# Fitting a minibinder to a HicB-like antitoxin

How can a small helical protein cover a surface that mixes hydrophobic side chains, exposed backbone and charges of both signs? It must fit the nonpolar parts without leaving polar groups buried and unpaired. Here that surface spans strands, a helix and loops of the HicB-like antitoxin of toxin-antitoxin system domain-containing protein from the Parcubacteria group.

Target sequence: MVKNSKKTAAIKTQYGLFTAVFEPETDMGGYVVTAPKVQGAVSWGKNLAQAKKMIAECIEGAIEARIISEAVKEGNVRFTAGAKRIPSFA

The starting binder, of 64 residues: SNLSPKQQKILQIWADFFAELIKQVPDEEQKEVLVDLYADEIVHVVGPGLTKEEAKEAIREKMQ

Folding the sequences together gives this model.
Amino acid sequence: MVKNSKKTAAIKTQYGLFTAVFEPETDMGGYVVTAPKVQGAVSWGKNLAQAKKMIAECIEGAIEARIISEAVKEGNVRFTAGAKRIPSFA
Amino acid sequence: SNLSPKQQKILQIWADFFAELIKQVPDEEQKEVLVDLYADEIVHVVGPGLTKEEAKEAIREKMQ
């Protein structure tokens, strides 16, 4: 029976500090990483350092998507047809 | 697509998340813009083996 050791770390992002949870991946190695307080924020890294980098980007992306979607929902933002840029908030 | 089971799971989680956000947007034209925009993020997060069109379809499936 494999000993499961969840690791947690504080992840610095442009939007503040978030707890991330790292679970070792047995099939491919590395870590699956999530940020429990940020819905959608899940990724993987081949080692702890990469997983930390990936989840920081995922946290920022999930937060930005929520902000952008709300602004579009409320009619405060409207993208032009064919726009290919990252949202104006980034 | 040639995704590992782990990549497929990550794809579905992100597709579900983005679909829930997009479903609340009343403007149908803007929904399609957001599908296209968020598919780019999914491709980035999931990595090699996923096309943008596959990511868009995953979001659309969750929007139904």

Every structure and every verdict on binding here is computed, not measured. The binder meets the target with its first two helices and the loop between them. Each step alters the best design so far, called the incumbent.

## Step 1: W14Q, F17Y and L37I

The predicted effect of W14Q, F17Y and L37I is positive. In binder helix 1, Gln14 exchanges tryptophan's broad packing and its hydrogen bond to the target's Val42 backbone for a bond to the Gly40 backbone. Binder Tyr17 keeps the ring contacts and adds a hydrogen bond to the backbone of target Ala62. In helix 2, Ile37 rests against target Phe79, Arg85 and Ile86, which leucine only grazes. No single change can take the credit, and all three are carried forward.

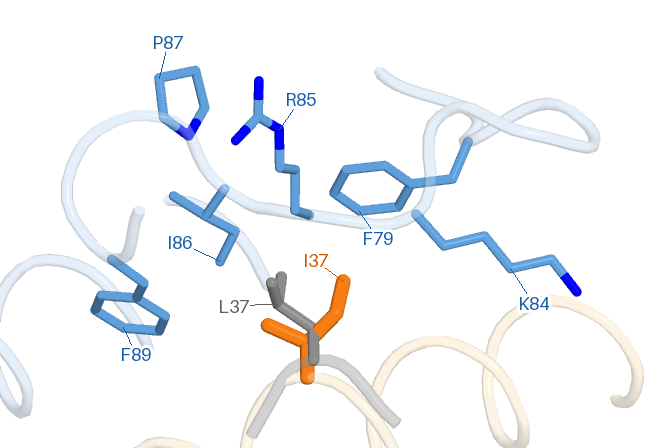
L37I near target Phe79, Arg85 and Ile86, with the old side chain gray, the new one orange and target residues blue. Each close-up shows one of several predicted models, with close polar atoms joined by dashes; only those that persist from model to model count as bonds in the text.

## Step 2: K6V

K6V is favored by the calculation and joins the incumbent. In binder helix 1, Lys6 touches target Val32 and forms a salt bridge with Glu25; valine instead lies against target Glu25 and Met28. Exposed salt bridges often contribute little because water competes for both charges, so a compact nonpolar contact may be worth more.

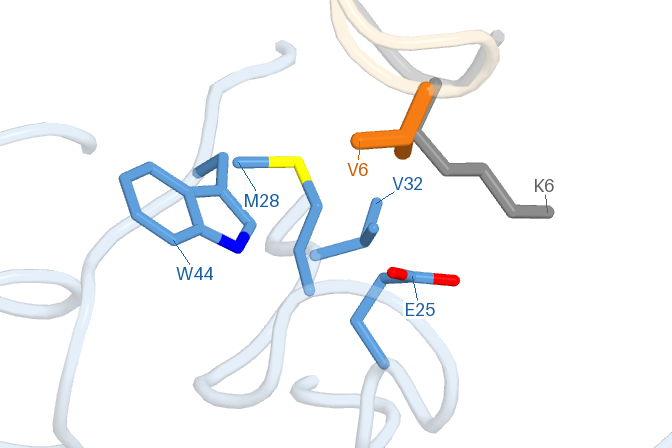
K6V beside target Glu25, Met28, Val32 and Trp44.

## Step 3: Y38F

Y38F is predicted to be harmless, and the incumbent stands. Removing this hydroxyl from helix 2 eliminates hydrogen bonds to target Ser69 and the Ala65 backbone. The ring still meets target Ala65 and Ile68 and now reaches Phe89, suggesting that packing can suffice here.

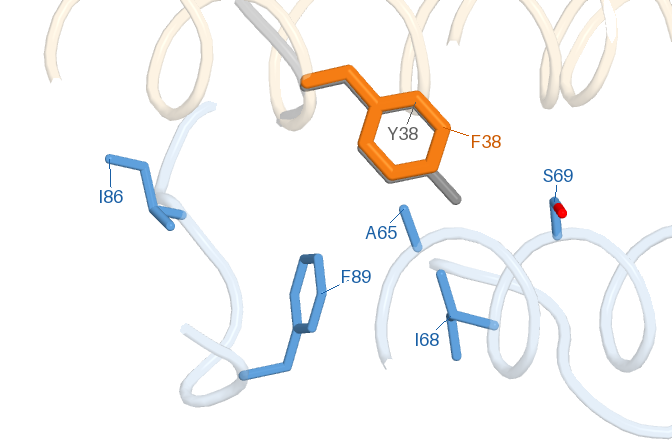
Y38F among target Ala65, Ile68, Ser69 and Phe89.

## Step 4: V6R, Q24E and I37Y

With V6R, Q24E and I37Y, the modelled interaction gets weaker, so none is kept. Binder Arg6 restores the salt bridge to target Glu25, but both it and binder Ser4 lose target Met28. Binder Glu24 stays peripheral, while Tyr37 adds contacts with target Ile68 and Lys84. The result fits a preference against long cationic residues at position 6, although the other changes may contribute.

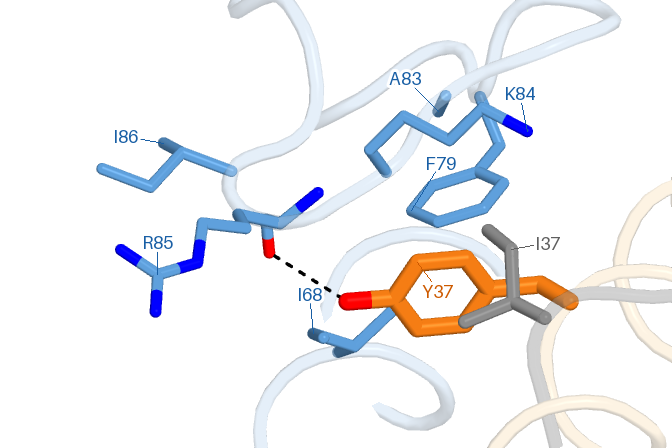
I37Y near target Ile68, Phe79, Lys84 and Arg85.

## Step 5: S4Q, Q24R and P26K

The calculation is indifferent to S4Q, Q24R and P26K, which are set aside. Binder Gln4 touches target Met28 as serine does. Binder Arg24 brings a like charge near target Arg66, and Lys26, in the connecting loop, loses proline's contact with target Lys73. These apparent liabilities seem to cost little.

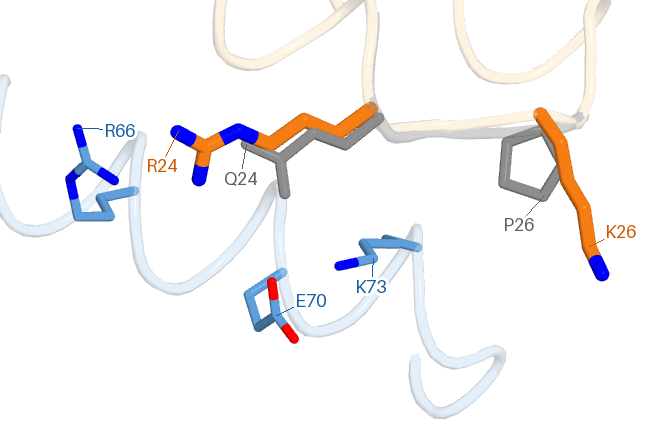
Q24R and P26K with target Arg66, Glu70 and Lys73.

## Step 6: I10L, D36G and Y38E

I10L, D36G and Y38E make the design far less likely to bind, by the model, and are dropped. The variant cannot be placed reliably, so only the old contacts offer clues. Binder Tyr38 covers target Ala65 and Ile68, where a carboxylate would probably be costly to bury. Glycine may destabilize helix 2, and leucine may fit target Val42 and Ser43 less well than binder Ile10 does.

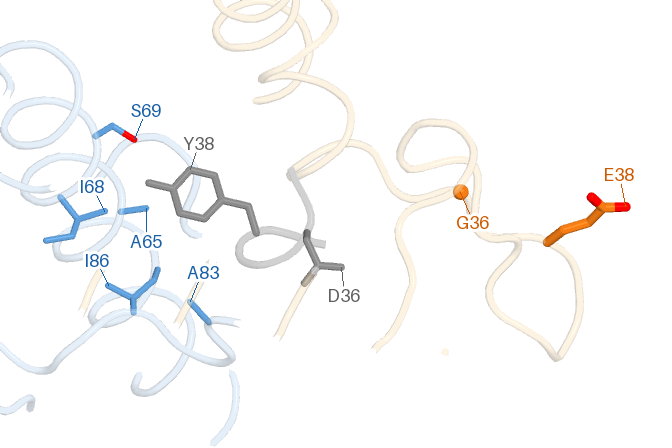
Y38E and D36G, laid onto the earlier design's pose, near target Ala65, Ile68, Ser69 and Ala83.

## Step 7: Q14M, Y17T and D27S

Q14M, Y17T and D27S are disfavored by the calculation, leaving the incumbent in place. Each removes a polar link: binder positions 14 and 17 lose hydrogen bonds to the backbone of target Gly40 and Ala62, respectively, and loop position 27 loses its salt bridge to target Arg78. Any of these losses, or their sum, could be responsible.

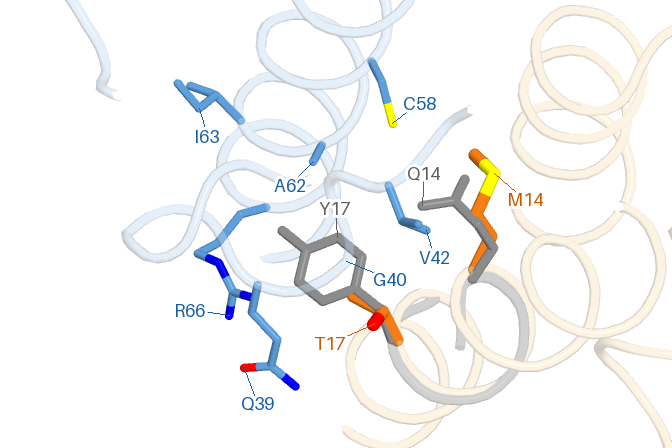
Y17T and Q14M facing target Gln39, Gly40, Val42 and Ala62.

## Step 8: I37L

The predicted effect of the reversion I37L is neutral, so isoleucine stays. Both isomers contact target Phe79 and Arg85, with leucine trading Ala83 for Ile86. In this background, the target's loop appears to accept either branching pattern.

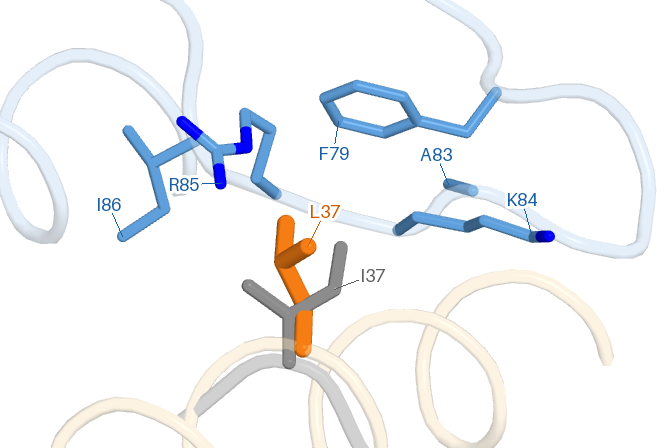
I37L beside target Phe79, Ala83, Arg85 and Ile86.

## Step 9: V6A, Q14W and I37L

V6A, Q14W and I37L leave the modelled interaction about as strong as before and are not adopted. Binder Ala6 keeps target Glu25 but loses Met28, and binder Leu37 retains target Phe79. Tryptophan at 14 spreads over target Val42, Cys58 and Ala62 and bonds to the Gly40 and Val42 backbone. Its extra contacts may offset a loss at position 6, or each change may matter little.

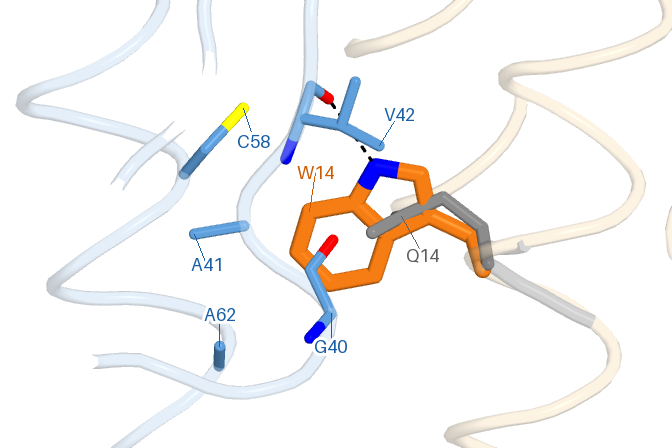
Q14W with target Gly40, Val42, Cys58 and Ala62.

## Step 10: I10Y

I10Y alone is predicted to be very harmful and is rejected. In helix 1, isoleucine sits on the target strand at Val42 and Ser43, whereas tyrosine meets Val42 and Trp44. Some contacts appear elsewhere, but binder Gln14 loses its bond to target Gly40, binder Val6 leaves target Glu25, and binder Val45 stops packing against target Ser43. The larger ring probably disturbs how both helices are seated.

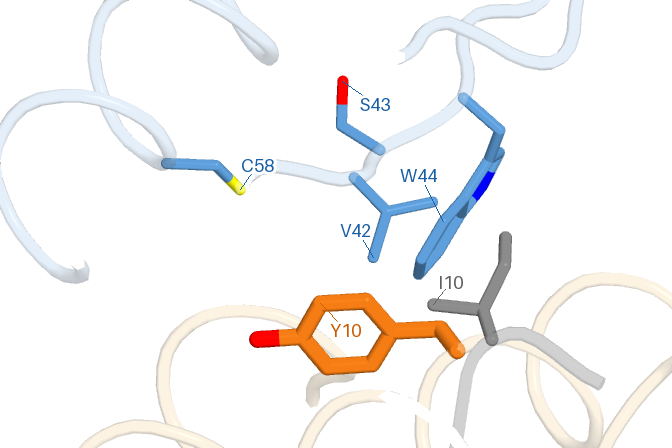
I10Y against target Val42, Ser43 and Trp44.

## Step 11: Q8K

Q8K makes no appreciable difference to predicted binding, and the incumbent remains. Neither side chain at this helix 1 position holds a lasting contact with the target, which probably explains why the added charge is tolerated.

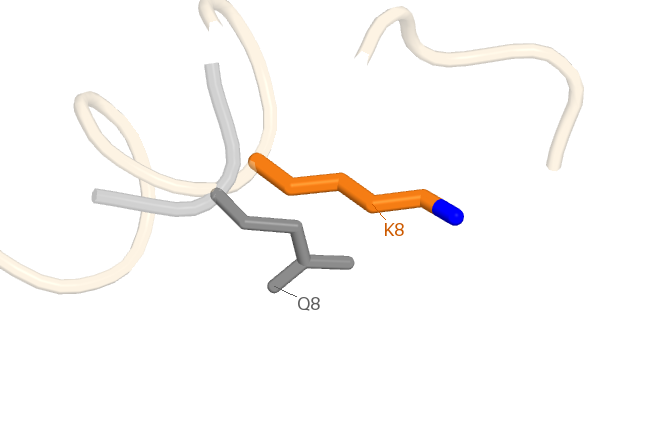
Q8K, with no target residue near enough to draw.

## Step 12: Y17T, V33F and V45L

By the model, a design with Y17T, V33F and V45L is about as likely to bind as the incumbent, which stays. Binder Thr17 retains only target Gly40. In helix 2, Phe33 extends from target Phe79 to Thr80 and Ala81, while binder Leu45 keeps target Cys58 and trades Ser43 for Glu57. Tyrosine at 17 is thus dispensable in this combination, perhaps because new packing compensates.

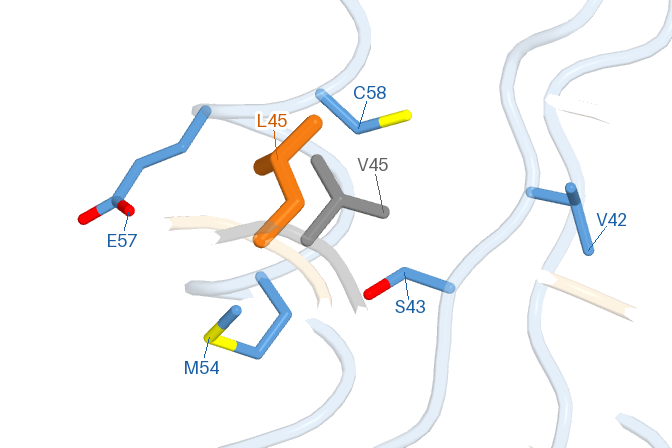
V45L near target Ser43, Glu57 and Cys58.

## Step 13: E29N

E29N is neither favored nor disfavored by the calculation and is not retained. It removes a salt bridge between the start of helix 2 and target Arg78. Binder Asp27 also pairs with that arginine, which may make a second acid redundant.

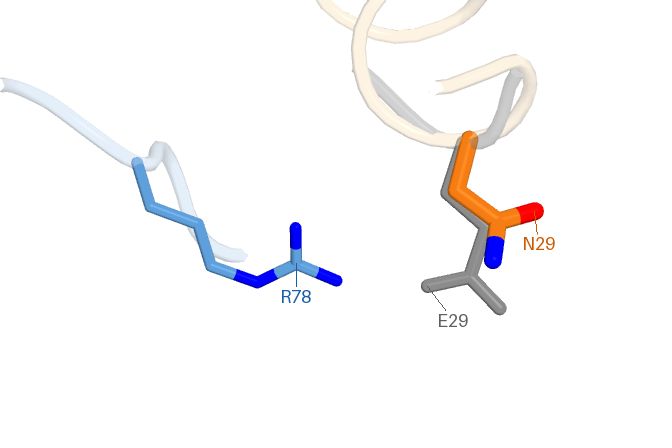
E29N beside target Arg78.

## Step 14: V33R

For V33R the predicted effect is negligible, so valine stays. Arginine preserves the contact with target Phe79, reaches Thr80 and Ala81, and hydrogen-bonds to that loop's backbone. The cost of ordering and desolvating a long charged side chain may cancel these gains.

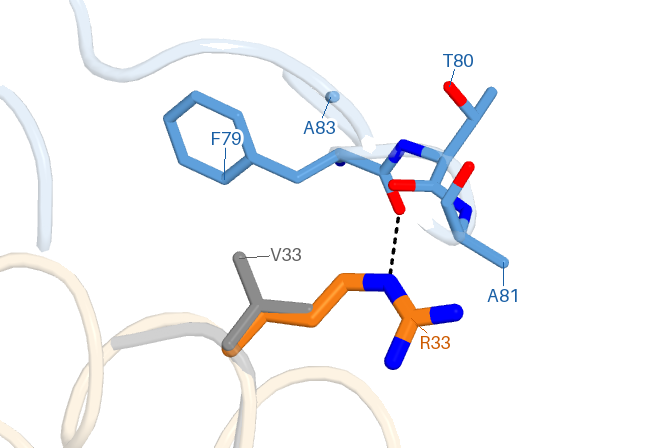
V33R alongside target Phe79, Thr80 and Ala81.

## Step 15: L21F, Q24L and D40E

The modelled interaction gets much weaker with L21F, Q24L and D40E, and all are discarded. In binder helix 1, Leu21 lies against target Ala65 and Arg66; phenylalanine loses Ala65 and meets Ser69. Binder positions 24 and 40 have little target contact before or after. A poorly fitting ring is a plausible cause, but the contacts do not explain so large a drop.

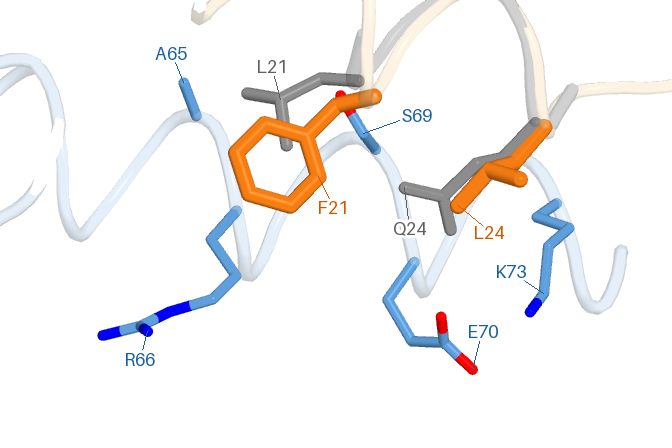
L21F and Q24L opposite target Ala65, Arg66, Ser69 and Lys73.

## Step 16: Q14N, F18R and D27E

Q14N, F18R and D27E have a strongly negative predicted effect and are not kept. No dependable arrangement of the complex emerges. Binder Phe18 rests on target Ala65, so arginine may put a charge in a nonpolar setting. The shorter Asn14 might also miss target Gly40, and the longer Glu27 might pair differently with target Arg78. These possibilities cannot be separated.

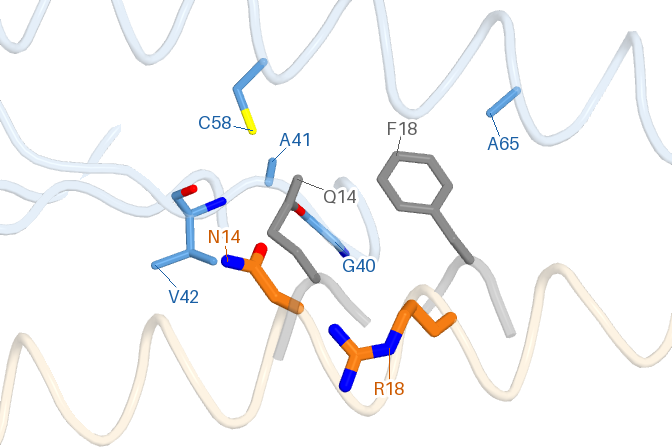
Q14N and F18R, laid onto the earlier design's pose, near target Gly40, Val42 and Ala65.

## The resulting design

The best design is the incumbent from step 2. It carries K6V, W14Q, F17Y and L37I, has a confidently modelled interface, and is strongly favored over the start by the calculation.

Final sequence: SNLSPVQQKILQIQADYFAELIKQVPDEEQKEVLVDIYADEIVHVVGPGLTKEEAKEAIREKMQ

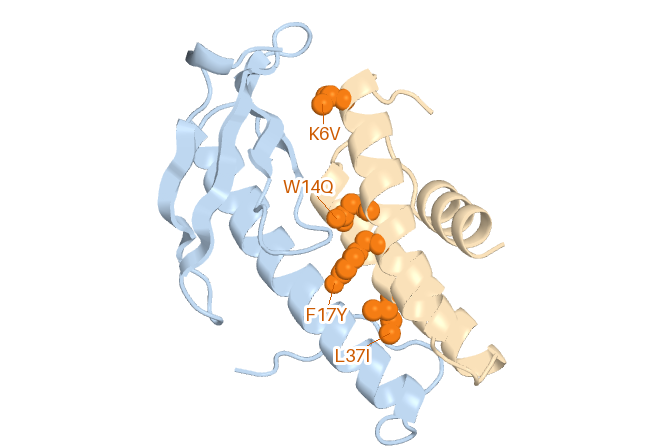
The final complex, with the target pale blue, the binder pale orange and side chains that differ from the start as orange spheres.

## What this target wants from a binder

Along binder helix 1, the predictions favor nonpolar side chains of fitting size: valine over lysine at 6, beside target Met28, and isoleucine over tyrosine at 10, on target Val42 and Ser43. Both preferences rest on single changes. Grouped changes suggest, less firmly, keeping binder Phe18 and Leu21 over target Ala65. They also point to a residue at 14 that can bond to the target backbone, either glutamine or tryptophan. Tyrosine suits position 17 but is not always required.

Along helix 2, the predictions support an aromatic ring at 38, with or without a hydroxyl, and isoleucine or leucine at 37, against target Phe79. Binder positions 8, 29 and 33 tolerate the alternatives tried, while Asp27 is a reasonable partner to retain for target Arg78.

The calculation disfavors an aromatic ring at 10, and it also disfavors the combinations that put one at 21 or a charge at 18 or 38. Overall, the predictions favor preserving the close nonpolar fit above adding salt bridges or hydrogen bonds around its edge.